Fitting a minibinder to a YHS domain-containing protein

The surface this binder covered in its starting model was a patch of loops carrying tyrosine, leucine and valine side chains, bordered by helices. It belongs to a YHS domain-containing protein from Stappiaceae, and the binder was a helical miniprotein of 82 residues. Every structure and binding effect described here was computed, and none was measured.

Target sequence: MNIGRKFAVAAAFAIALMGQASADEVLYGKTLVNTLYSDEGVAIRGYDPVAYFTEGKPVKGSKEHHFDYKGATWVFASAHNRDLFAAHPEKYEPAYGGYCAFGAGNGYLVKTEPEAFTIVDGKLYLNYNVDVSKKFNADLHGRIALAEKNWPELKAKVSH

Starting binder sequence: MKMITFEHILSLEEEEAKELRKVMDKIEKKNKGVKLDFNEEEMHKYLVAIYKNPELAEFYGISEEDYEKFKKVFEKLKKLAQ

At the start, Phe6 and Leu10 in the binder's first helix rested against target Val110 and Tyr128. Binder Ile9, Ala17, Arg21 and Met24 gathered around target Tyr108, while Asp37 and Phe38, in a binder loop, met target Leu109. Each trial introduced mutations into the best design so far, called the parent.

Trial 1 was A17F+F38E, and the takeaway was that predicted binding deteriorated. In the parent, Ala17 in the second helix touched target Asn106 and made a backbone hydrogen bond to Tyr108, while binder Phe38 lay against target Tyr99, Leu109 and Val158. The variant could not be placed reliably. Crowding at position 17 and a charge in the greasy site at 38 were both plausible causes.

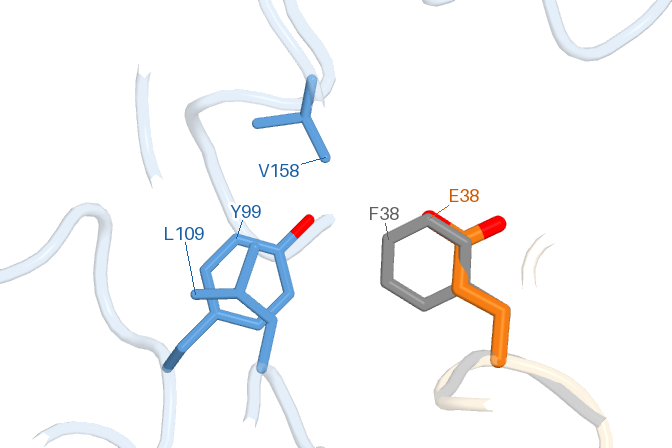
F38E laid onto the parent's pose, with the old side chain in gray, the new one in orange, and target Tyr99, Leu109 and Val158 in blue. The close-ups each come from a single predicted structure, whose polar contacts are dashed; only those that persist from model to model count as bonds in the text.

With E14L present in trial 2, the binder's modelled hold tightened. Glu14, in the second helix, had touched target Leu146. Leucine kept that contact and added target Asn106, and as the pose shifted, binder Ala17 and Leu56 settled against target Tyr108 and Ala10, respectively. A hydrocarbon side chain probably suited the neighboring leucine better than a carboxylate did. This variant became the parent.

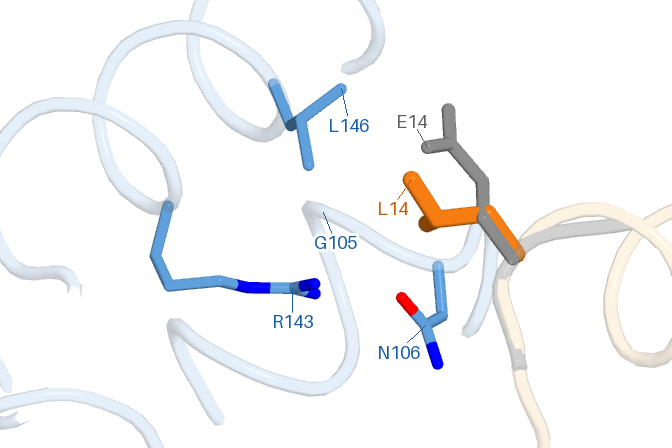
E14L near target Gly105, Asn106, Arg143 and Leu146, with the old binder laid onto the new pose.

Trial 3 assessed E42R+F59I, and the binder was predicted to outperform the parent. In the third helix, Glu42 had sat near the like charge of target Asp24, whereas arginine formed a salt bridge with target Glu25 and touched Ala21. Position 59, in the fourth helix, met target Phe7 before and after, and binder Leu56 lost target Ala10. Relieving the repulsion may have helped, but neither mutation was tested alone. Both were carried forward.

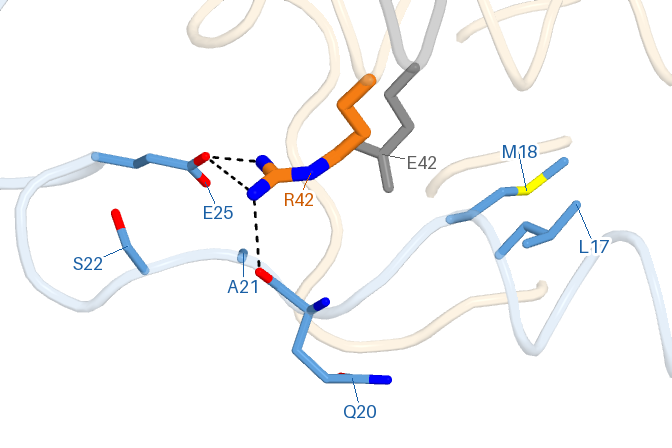
E42R beside target Leu17, Met18, Gln20, Ala21, Ser22 and Glu25.

For D37P in trial 4, computed binding declined. The loop residue Asp37 had leaned on target Leu109 and hydrogen-bonded to its backbone. Proline, whose side chain cannot make that bond, touched target Val33 instead. The binder shifted, gaining a salt bridge from its Glu28 to target Lys157 but losing the contacts of its Leu10 with target Val132 and Lys135. Aspartate, which may have helped position the loop, was kept.

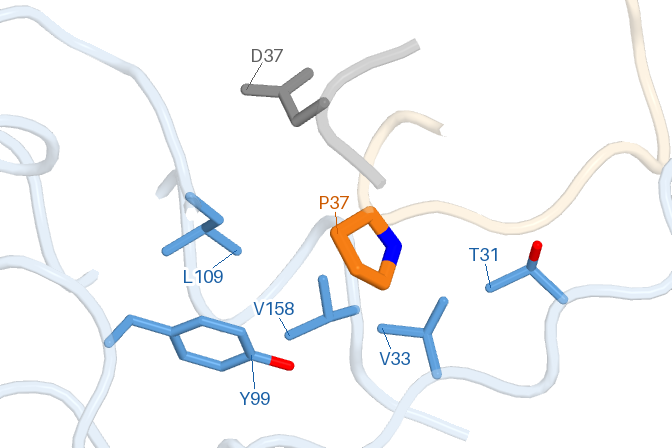
D37P near target Val33, Tyr99, Leu109 and Val158, with the old binder laid onto the new pose.

Once E40V was introduced in trial 5, the predicted grip loosened. Glu40, in the third helix, had only grazed target Tyr128, and valine found no lasting partner. Elsewhere, binder Leu10 lost its packing against target Val132, as did binder Arg21 against target Tyr108. The faint local contact did little to explain the result, and the parent stood.

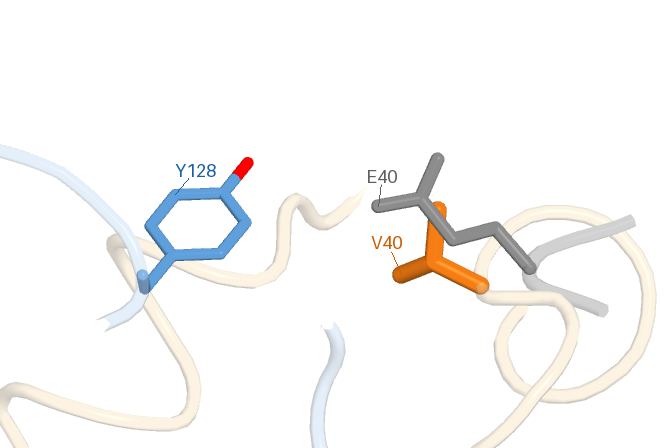
E40V and target Tyr128.

Trial 6 tested E7N+I9L, which was predicted to fall far short of the parent. In the first helix, Glu7 had rested on target Tyr128, despite the nearby negative charge of target Asp131, and binder Ile9 had rested on target Tyr108. No dependable pose emerged, so the loss could not be traced to either mutation. Both were dropped.

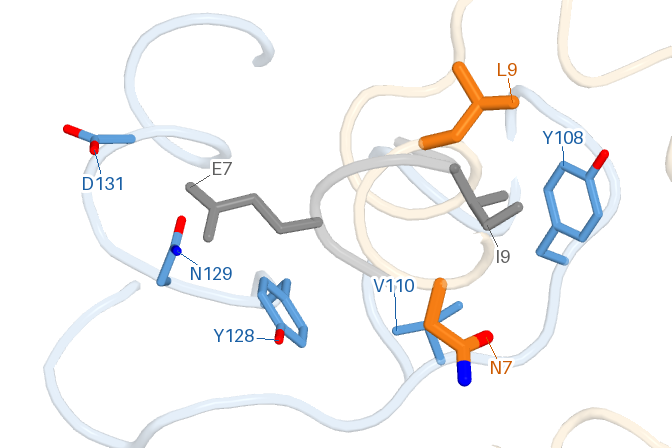
E7N+I9L laid onto the parent's pose, near target Tyr108, Val110, Tyr128 and Asp131.

The verdict on L10I in trial 7 was a steep fall in predicted binding. Like Leu10, isoleucine reached from the first helix to target Val110, Tyr128 and Val132. It also touched target Gly103, but its backbone hydrogen bond moved from target Lys135 to Asn106, and binder Leu14 lost contact with that asparagine. Isoleucine branches closer to the backbone, which may have disturbed a snug fit. Leucine stayed.

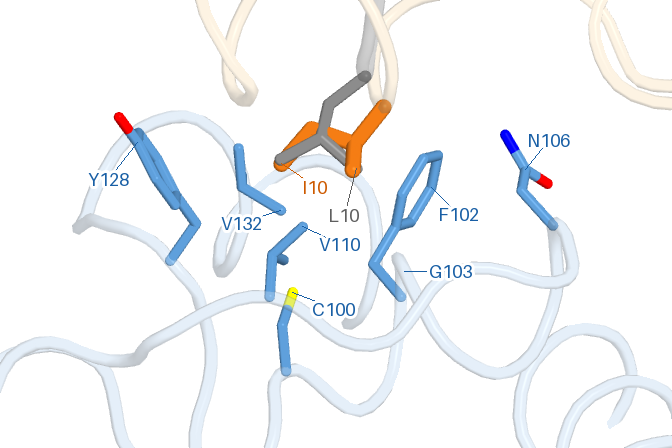
L10I among target Gly103, Asn106, Val110, Tyr128 and Val132.

With R42I in place for trial 8, the computed hold strengthened. Arg42 gave up target Ala21 and the salt bridge to Glu25, and isoleucine lay against target Ser22. In the shifted pose, binder Val34, Tyr46 and Leu56 picked up target Ala23, Gly19 and Ala12, respectively. Broader packing along the target's N-terminal stretch apparently outweighed the charge pair, and this variant became the parent.

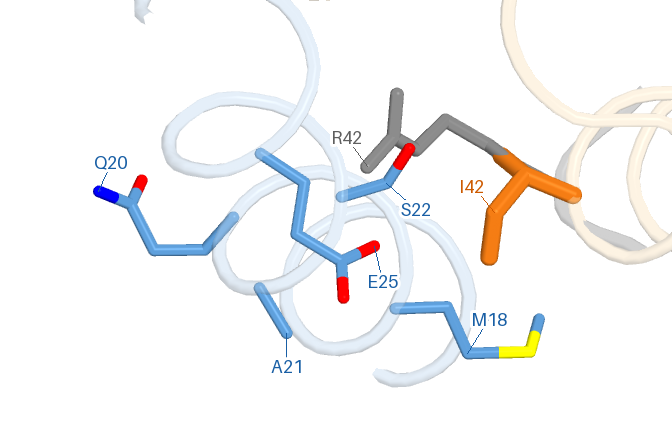
R42I beside target Met18, Gln20, Ala21, Ser22 and Glu25.

Trial 9 examined D37N+F38Q, and the modelled binder underperformed the parent by a wide margin. Asn37 preserved the aspartate's packing and hydrogen bond with target Leu109. Gln38 touched target Leu32, abandoning the phenylalanine's partners Val26, Tyr99 and Leu109, and the pose moved. Losing the aromatic packing seemed the likelier cause, although the lost charge at position 37 could also have mattered. Neither mutation was kept.

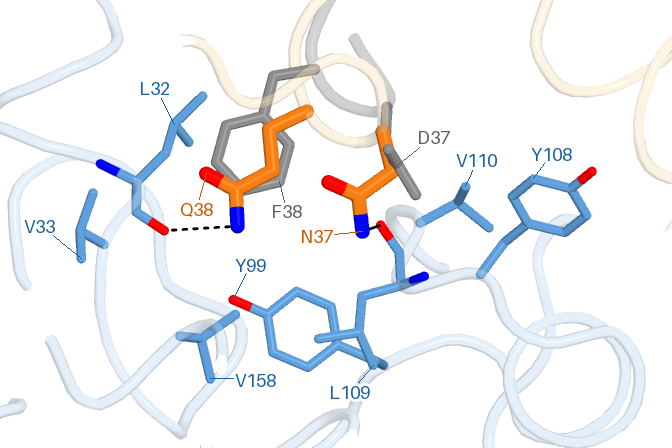
D37N+F38Q near target Leu32, Tyr99, Leu109 and Val158.

For I42Y+A49Y in trial 10, the upshot was weaker predicted binding. Ile42 and Ala49, both in the third helix, had touched target Ser22 and Ile15, respectively. Neither tyrosine made a stable contact, and the shifted binder lost the other packing gained in trial 8. One or both rings may have been too bulky for this face, and the parent was retained.

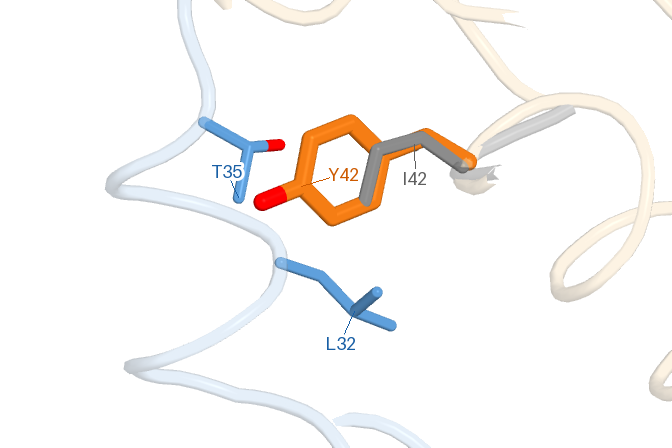
I42Y near target Leu32 and Thr35, with the old binder laid onto the new pose.

When F6V was present in trial 11, the modelled hold slackened. Valine in the first helix still met target Val110 and Tyr128, as Phe6 had, but binder Val34, Ile42 and Tyr46 lost packing along the target's N-terminal stretch. The smaller side chain probably covered the same partners less fully. Phenylalanine remained.

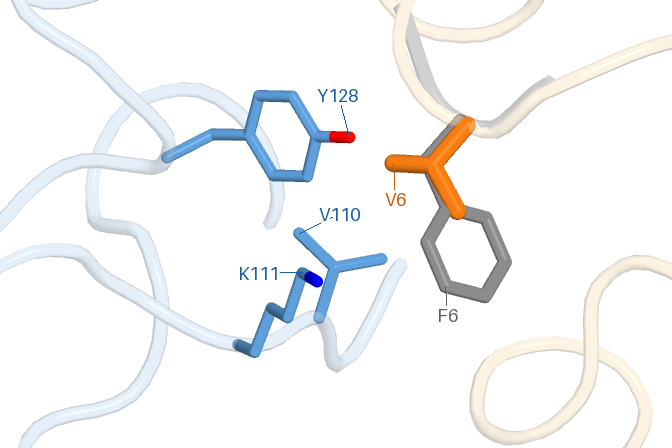
F6V beside target Val110, Lys111 and Tyr128.

Trial 12 assessed K35E, and the binder was predicted to trail the parent. Lys35, in the loop, had brushed target Lys157, and glutamate made only glancing contact with target Lys30, Lys157 and His160. The pose shifted, pairing binder Glu28 with target Lys157 but removing packing at target Gly19, Ser22 and Ala23. That trade may have cost more than the charge reversal offered, and lysine was kept.

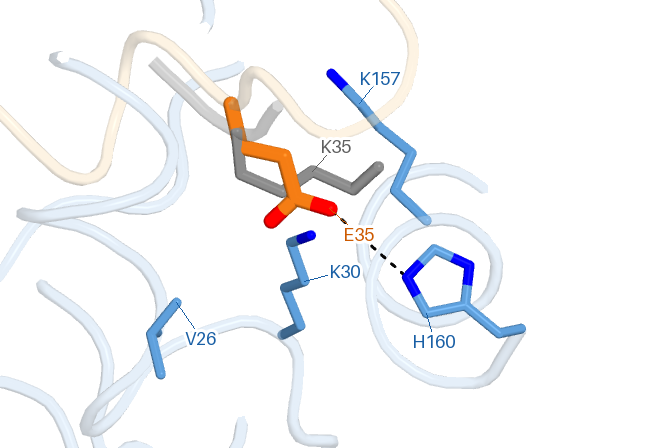
K35E near target Val26, Lys30, Lys157 and His160.

The takeaway for A17Y in trial 13 was that computed binding deteriorated sharply. Ala17 had nestled against target Asn106 and Tyr108, close enough for a backbone hydrogen bond to the latter. The tyrosine variant yielded no trustworthy placement and was set aside. Such a close approach probably left little room for a ring.

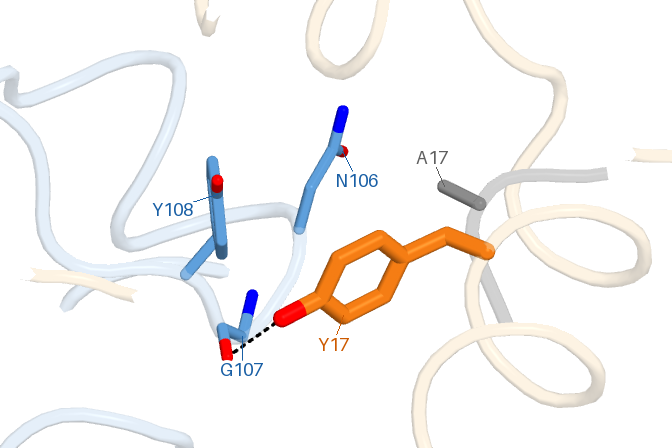
A17Y beside target Asn106, Gly107 and Tyr108.

With L12W in trial 14, the predicted grip became much looser. Leu12, in the loop after the first helix, had skimmed target Asn106 and Tyr108, while tryptophan skimmed Asn106 and Lys135. As the binder moved, its Leu10 came off target Val110 and its Ala17 stopped packing against target Tyr108. The large ring may have displaced its neighbors without gaining a firm contact itself. The parent was unchanged.

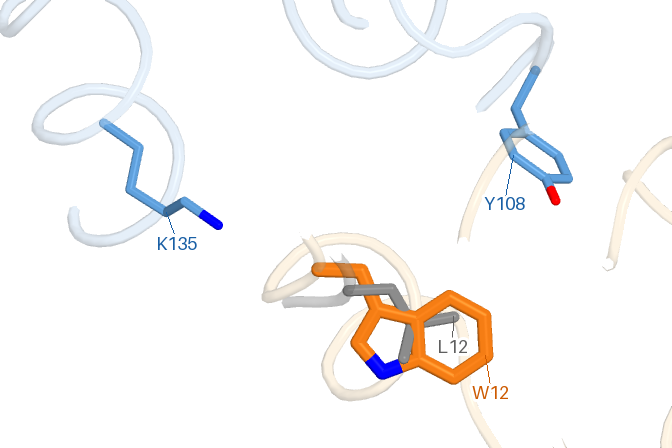
L12W near target Tyr108 and Lys135.

Trial 15 tested A17N, which fared far worse than the parent in the predictions. Alanine's contacts with target Asn106 and Tyr108 gave way to a complex too uncertain to interpret. Since a modest polar side chain did poorly here, as had the aromatic ones, limited space was the simplest inference. Alanine stayed.

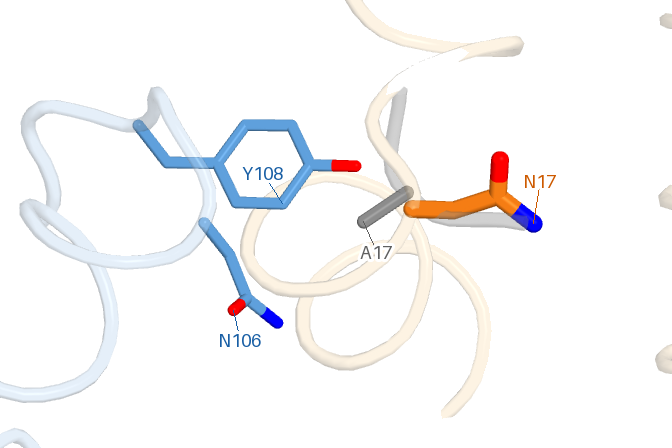
A17N laid onto the parent's pose, beside target Asn106 and Tyr108.

For V34L+Y46F in trial 16, predicted binding improved. In the loop, Val34 had touched target Gly19 and Ala23, whereas leucine reached Met18. In the third helix, Tyr46 had met target Ile15 and Gly19 and hydrogen-bonded to the Ile15 backbone, whereas phenylalanine lay against target Phe13, Ala14 and Leu17. The pose shifted, with binder Phe6 exchanging target Tyr128 for Tyr108 and binder Ile42 leaving target Ser22. Together the mutations seemed a better match for this greasy target helix, and both were carried forward.

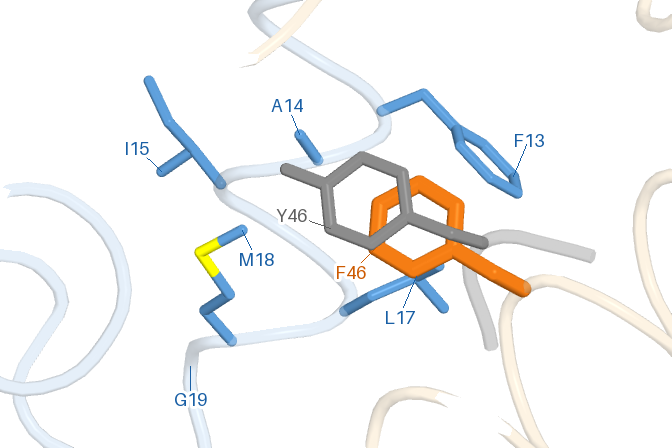
Y46F among target Phe13, Ala14, Ile15, Leu17, Met18 and Gly19.

With L14M+Y60H present in trial 17, the computed hold weakened greatly. Met14 kept the leucine's partners, target Asn106 and Leu146. In the fourth helix, His60 lost the tyrosine's contact with target Ala10, and elsewhere binder Leu10 came off target Val110. Either the more flexible methionine or the smaller, more polar histidine could have been responsible, and neither was adopted.

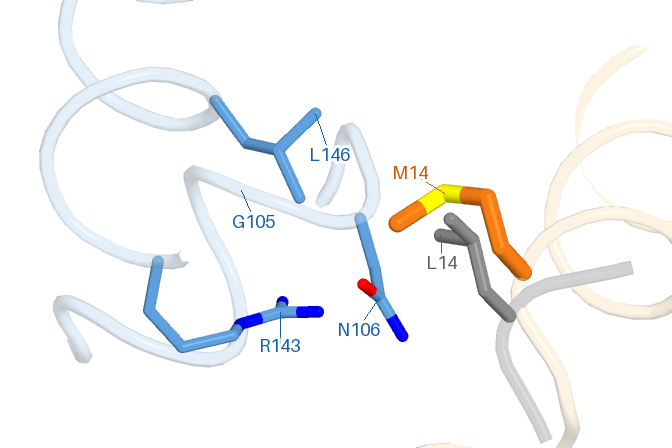
L14M near target Gly105, Asn106, Arg143 and Leu146.

The best design overall was the one from trial 16. It differed from the start by E14L+V34L+E42I+Y46F+F59I, was predicted to bind far better, and had a confidently modelled interface.

Final binder sequence: MKMITFEHILSLELEEAKELRKVMDKIEKKNKGLKLDFNEEIMHKFLVAIYKNPELAEIYGISEEDYEKFKKVFEKLKKLAQ

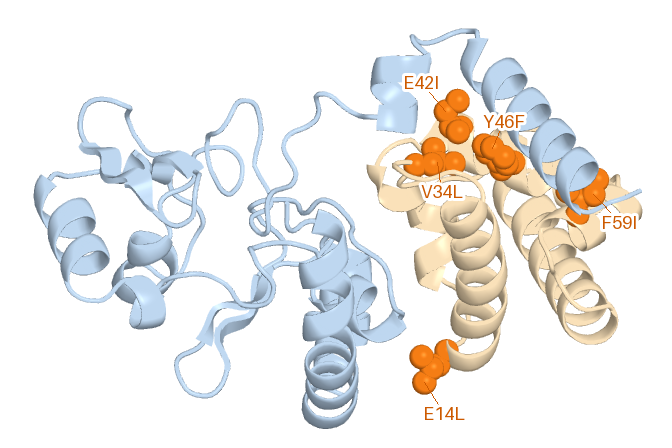
The whole final complex, with the target in pale blue, the binder in pale orange, and side chains that differ from the start as orange spheres.

Against the target's loop patch, the predictions favored closely fitted nonpolar side chains on the binder: phenylalanine at 6 on target Tyr108 and Val110, leucine at 10 on target Val110, Tyr128 and Val132, and leucine at 14 beside target Asn106 and Leu146. They favored a small alanine at 17, where the binder's backbone bonded to target Tyr108, and an aspartate at 37 that could hydrogen-bond to the backbone of target Leu109. Binder Glu7, Ile9 and Phe38 also looked worth keeping, though they were changed only in pairs.

Along the target's N-terminal helix, the predictions favored a largely hydrophobic binder face of Leu34, Phe46, Ala49, Leu56, Ile59 and Tyr60, whose individual shares were not separated. At binder position 42, isoleucine was preferred to a salt-bridging arginine. The changes to avoid, by these predictions, were extra bulk at 12 or 17, branching near the backbone at 10, a smaller side chain at 6, proline at 37 and probably a polar residue at 38. Even the lightly engaged binder residues Lys35 and Glu40 were favored over the replacements tried.